A binder for this STAS/SEC14 domain-containing protein from Clostridium faced a site built from both loops and helices, where nonpolar side chains lay among charged and polar ones. The chemical problem was to cover the former without stranding the latter away from water. All structures and effects described here came from prediction rather than measurement, and may not reflect real binding.

Target sequence: MKIQKKNNMSNYSMEVIGNKAILSSKGMFSKEDAENYIKDFVTFTRSNNTSSLILVIENAELKTSFPDVKPFYEKMSELYINSNFKKKYMLMPESAIAGMQIKKLDEKFFKEIKMISNINEAI

Starting binder, an 84-residue minibinder with no reliably modelled pose: MSLEEIIEKILRALASIERLARIYARKNRRDEDPDSPKGRLKRKIEREFREIIREFRRRVEKGDINEDDLQMLRSLKAFLLSLL

Predicted structure:
Amino acid sequence: MKIQKKNNMSNYSMEVIGNKAILSSKGMFSKEDAENYIKDFVTFTRSNNTSSLILVIENAELKTSFPDVKPFYEKMSELYINSNFKKKYMLMPESAIAGMQIKKLDEKFFKEIKMISNINEAI
Amino acid sequence: MSLEEIIEKILRALASIERLARIYARKNRRDEDPDSPKGRLKRKIEREFREIIREFRRRVEKGDINEDDLQMLRSLKAFLLSLL
């Protein structure tokens, strides 16, 4: 199953490829985009046997996260942390702004999810 | 809100962000070695603000904007202010 949404200034997808759940996010998320992402993530995890999958949060082309979407980032962080994936990885965005915003996430996030520089590290 | 009202408010927000981005750039040139890791990071942030401004101006020209875009720009302005 593949979930894909193309929005005004963002797009994202959620897809199982091999033993990995690849969650790709690009561009700039509005409040509505973030709300839809949360709903789609819940649907995606309910539709798959997540305990057999490696989570890869692919954020390389994510441009920015504005302060007014902060509650949604915190909520997504909680959902990622509490999910039942075998292992959890994130590719950091190339964007300095997005990277700074992600670095403000809770220490617990960085203990649960390992930061990697390319997808081949998600083993 | 009408499209004309959204455009007007977006253009005002963009002008505000451009002015703040110039202040940020001037501050960085005063305070940071451009070849240091911190200086390079701040220069990347400057470029990203210019890219965002250019993208929104293009979208205004096409009428491809809405109230969510205005909210994003107001949040971007607040973020830029937090860097000053």

The E48Q/D69E variant was thought to leave the binder less able to bind the target. It removed a charge from helix 2 and lengthened an acid in helix 3, but neither sequence docked convincingly, so contacts offered no explanation.

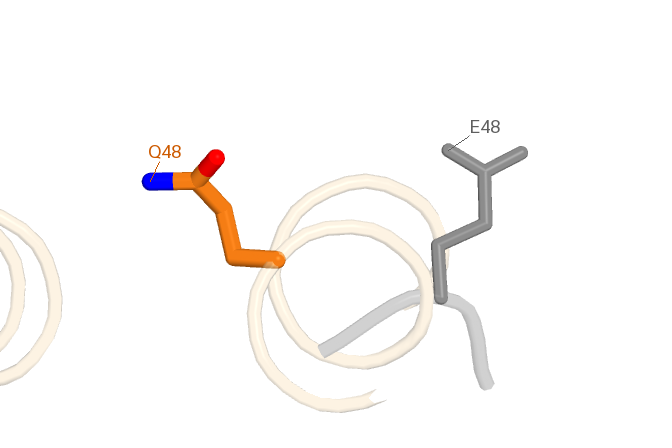
E48Q, with the old binder laid onto the new pose and no target residue in range (close-ups show old side chains gray, new ones orange and target residues blue). Dashes in these pictures mark polar contacts in a single prediction; some don't hold up in repeat predictions, and the text doesn't count them.

With F56Y/N66Q, the binder was predicted to bind about as before. Neither the added hydroxyl in helix 2 nor the longer loop amide found a consistent partner on the target.

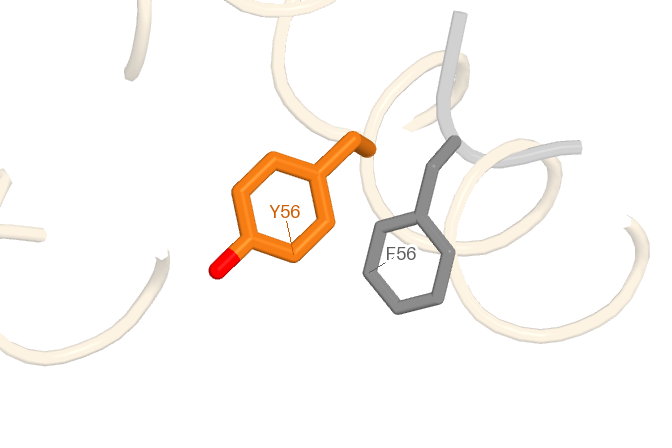
F56Y, with the old binder laid onto the new pose and no target residue near enough to draw.

Carrying R59Q/Q71Y, the binder formed a weaker predicted interaction than the parent sequence. Helix 2 lost a positive charge and helix 3 gained a ring, but the pose remained too uncertain to suggest a cause.

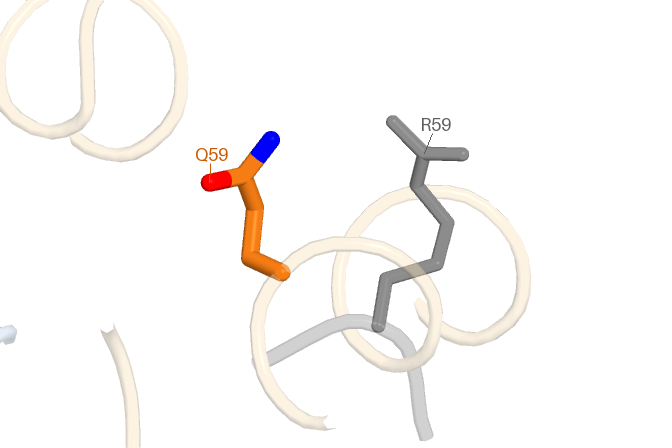
R59Q, with the old binder laid onto the new pose and no target residue close by.

E48D was expected to make the binder less able to bind. This helix 2 replacement kept the charge but shortened its reach; with no trustworthy pose, the loss could not be traced to a contact.

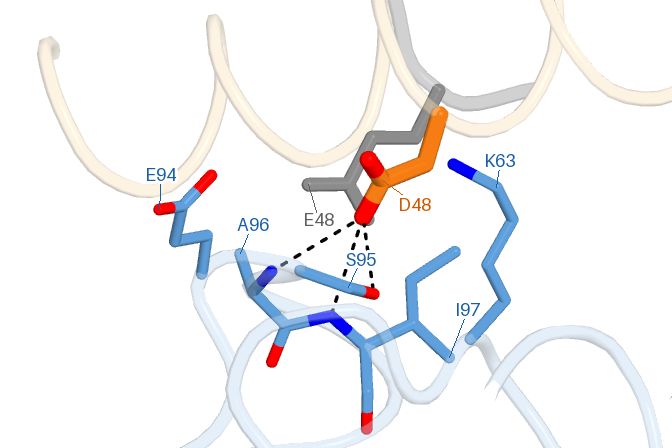
E48D beside target K63, E94, S95, A96 and I97.

Once K42L was introduced, the binder was predicted to bind more tightly, and this became the parent sequence. The leucine made no lasting target contact, so the benefit may have been indirect, perhaps through stabilizing helix 2.

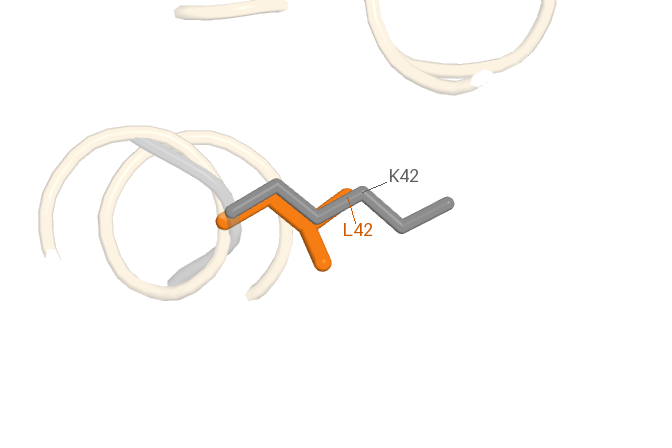
K42L, with no target residue near enough to draw.

Carrying L14A/M72I, the binder formed a far stronger computed interaction, and both replacements were kept. In helix 3, M72 had rested against target M28 and S30; I72 also reached target M9 and F29, and binder D69 now lay against M9. The stiffer, branched isoleucine plausibly fitted this largely nonpolar patch better. Position 14 in helix 1 had no regular target contact either way, but its contribution could not be separated.

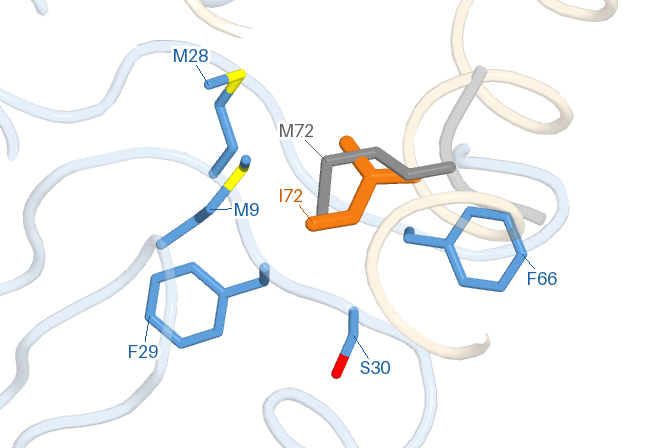
M72I among target M9, M28, F29, S30 and F66.

Y24A/Q71E was thought to leave the binder far less able to bind. Alanine in helix 1 gave up the tyrosine's light touch on target M100. Position 71 still grazed target K31, and binder L76 settled against target T64. These small shifts did not explain so large a loss.

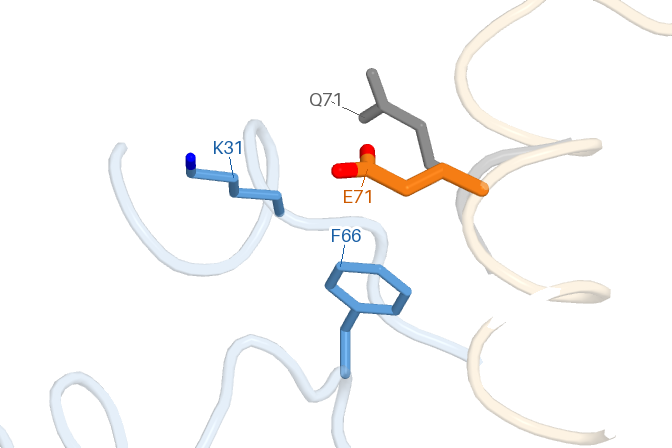
Q71E near target K31 and F66.

With L41E/I45K, the binder was predicted to bind much more loosely, and its pose became unreliable. In helix 2, L41 had brushed target A96, while I45 had packed against A96 and M100. Two charges were probably poorly tolerated against this nonpolar helical surface, though either might have dominated.

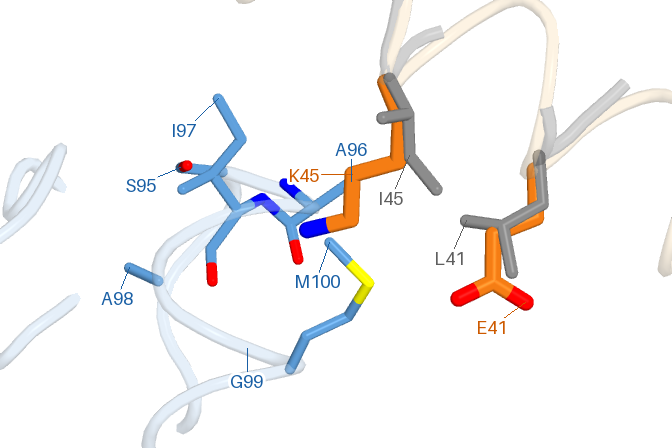
I45K and L41E laid onto the earlier design's pose, by target S95 through M100.

Carrying L76A, the binder formed a far weaker modelled interaction. The helix 3 leucine had lightly touched target T64 and I97; alanine met target F66 instead, and binder D69 lost its packing on target M9. Removing bulk here seemed to disturb how the helix was seated.

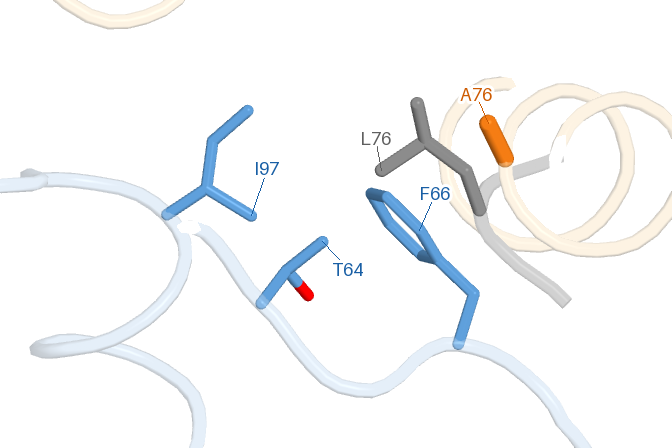
L76A with target T64, F66 and I97.

The F56N/L76F variant was expected to be far less able to bind, and it had no dependable pose. Asparagine removed the helix 2 ring that had covered target M9 and M28, while phenylalanine enlarged the side chain near target T64 and I97. Lost nonpolar packing, crowding or both could have been responsible.

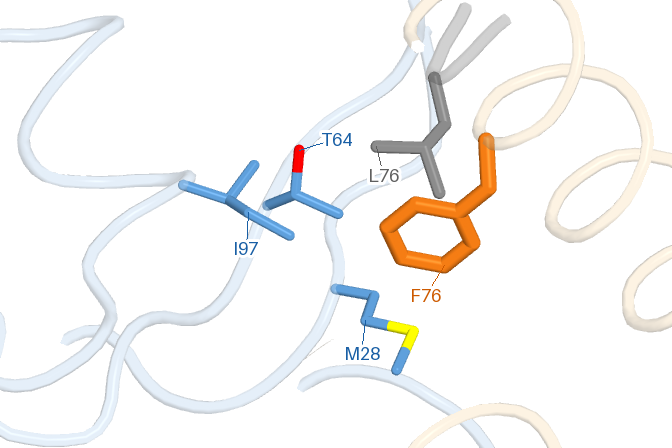
L76F with target M28, T64 and I97.

With I52L/N66T, the predicted binding was looser. Position 52 in helix 2 still packed against target M28, and loop position 66 still skimmed target N8, but binder D69 no longer rested on target M9. Altered side-chain shape may have shifted the fit, although the contacts did not single out either replacement.

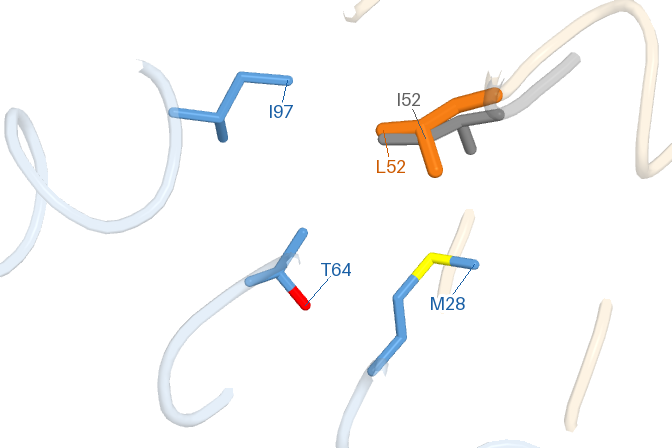
I52L near target M28, T64 and I97.

Carrying F56L/S75E, the binder formed a much weaker predicted interaction and no longer docked reliably. Leucine offered less surface than F56 had presented to target M9 and M28. In helix 3, the small S75 had sat against target P67, and glutamate brought bulk and negative charge toward a loop that included target D68. Either change could have done the damage.

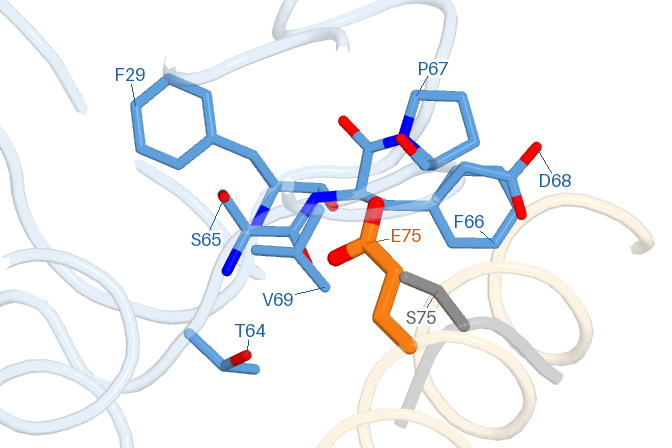
S75E laid onto the earlier design's pose, near target F29 and T64 through V69.

L20G/I53V was thought to leave the binder better able to bind, and it became the parent sequence. Neither position, in helices 1 and 2 respectively, held a target contact before or after. The smaller residues may have adjusted the binder's own packing, but the contacts did not account for the gain.

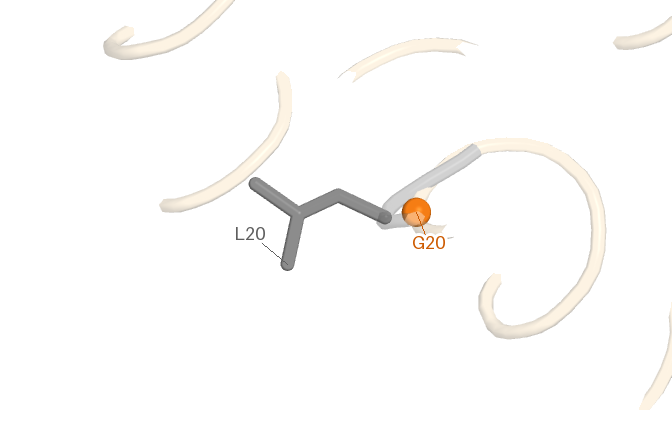
L20G, with no target residue within drawing range.

With F79L, the binder was predicted to bind far more loosely. The helix 3 phenylalanine had spanned target I97, M100, Q101 and K104, whereas leucine retained only M100. Nonpolar character alone was evidently insufficient; this target helix appeared to need the breadth of the ring.

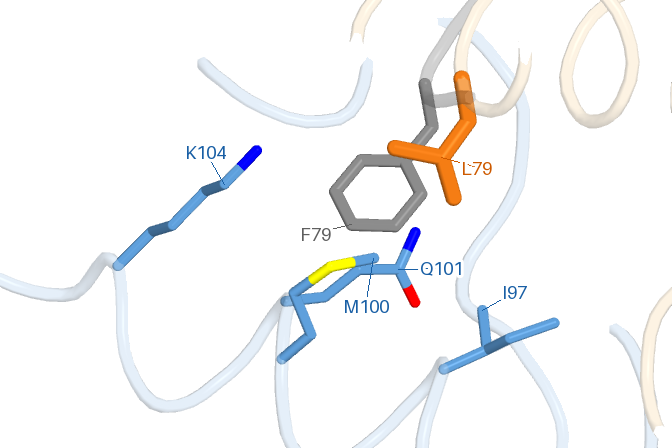
F79L facing target I97, M100, Q101 and K104.

Carrying Q71M/S75K, the binder formed a weaker computed interaction than the parent sequence. Position 71 lost its faint contact with target K31. K75 gave up the serine's packing on target P67 and merely brushed target D68 and V69. As with glutamate, a long charged side chain may have fitted poorly at 75, although neither was tried alone.

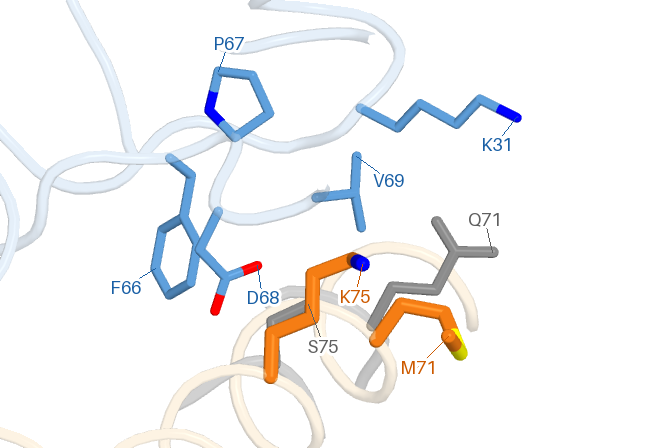
S75K and Q71M with target K31 and F66 through V69.

F79D was expected to leave the binder far less able to bind, and no credible pose remained. Aspartate removed the ring and placed a charge by target I97 and M100. Any attraction to target K104 apparently could not compensate.

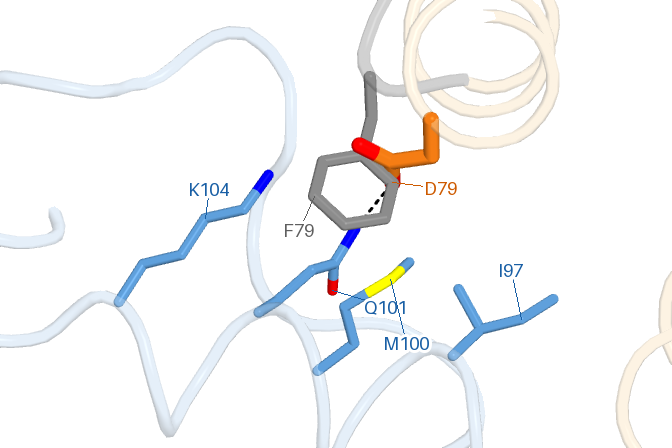
F79D by target I97, M100, Q101 and K104.

With D69Y/F79V, the modelled binding was much looser. Y69 lay against target N8 and M9 but lacked the aspartate's hydrogen bond to N8. V79 only grazed target I97, M100 and Q101, and missed K104. Binder S75 gained a hydrogen bond to the backbone of target D68, without rescuing the variant. Given the single replacements at 79, losing the ring probably explained much of the decline.

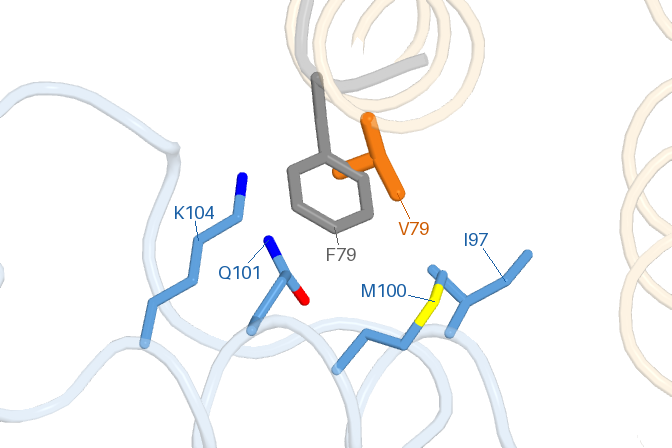
F79V opposite target I97, M100, Q101 and K104.

Carrying K44M, the binder formed a far weaker predicted interaction. In helix 2, methionine preserved the lysine's packing on target A96 but could not donate its hydrogen bond to the backbone of target E94. The charged tip therefore seemed to be what mattered.

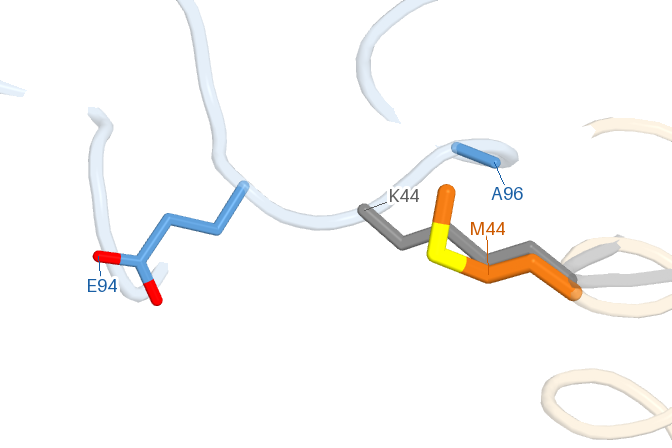
K44M beside target E94 and A96.

I45A/D68G was thought to leave the binder better able to bind, and both replacements were kept. I45 had packed on target M100; alanine lightly touched target A96, I97 and M100. Binder L41 now rested on A96, while binder L83 lost its contact with M100. In helix 3, binder D68 had lain against target S30, close to the like-charged target E32; glycine only grazed S30 and removed that charge. Relieved repulsion, a closer seating of helix 2 or both may have helped.

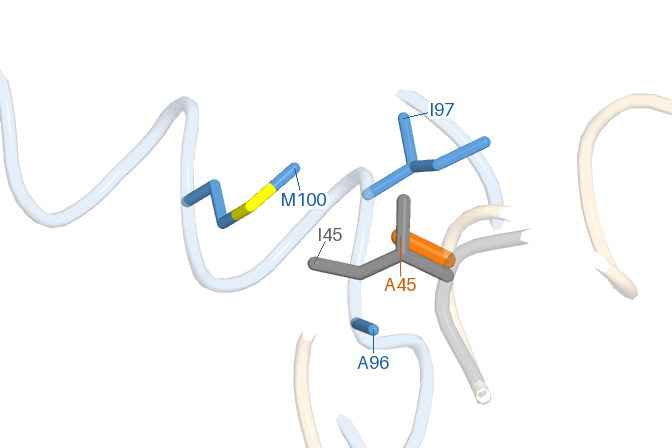
I45A against target A96, I97 and M100.

That variant was the best overall, with a confidently modelled interface and far stronger predicted binding than the start. It carried L14A/L20G/K42L/I45A/I53V/D68G/M72I.

Final sequence: MSLEEIIEKILRAAASIERGARIYARKNRRDEDPDSPKGRLLRKAEREFREIVREFRRRVEKGDINEGDLQILRSLKAFLLSLL

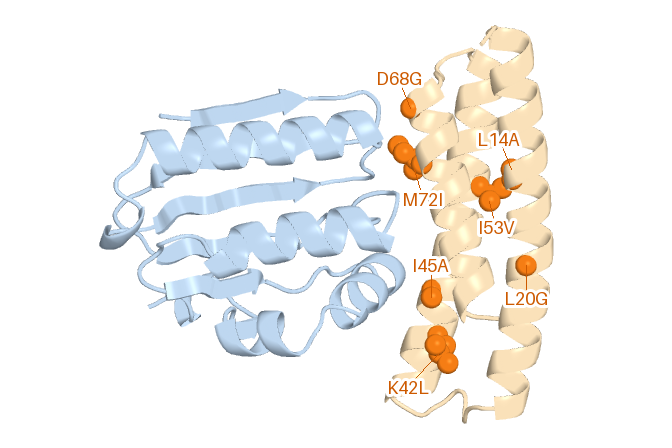
The final complex, with the target pale blue, the binder pale orange and side chains differing from the start as orange spheres.

The predictions favored a binder that used helices 2 and 3 to cover two largely nonpolar patches. At the first, target M9 and M28 were met by branched I72 and aromatic F56, with I52 also on M28. At the second, F79 needed its broad ring across target I97, M100, Q101 and K104. Binder F49 and L76 added packing on I97, with leucine preferred to alanine at 76, and L41 covered target A96.

Polar side chains secured the edges. Binder K44 donated a hydrogen bond to the backbone of target E94, while binder R59 and D69 bonded to target N8. Binder E48 bonded to the S95 side chain and the A96 and I97 backbone of the target, consistent with the earlier cost of shortening it.

The clearest things to avoid were smaller side chains at 79 or 76 and loss of the donor at 44. More tentatively, since the evidence came from paired replacements, the predictions favored small residues at 45 and 75, no charges at 41 and 45, and no acid at binder position 68 near target E32.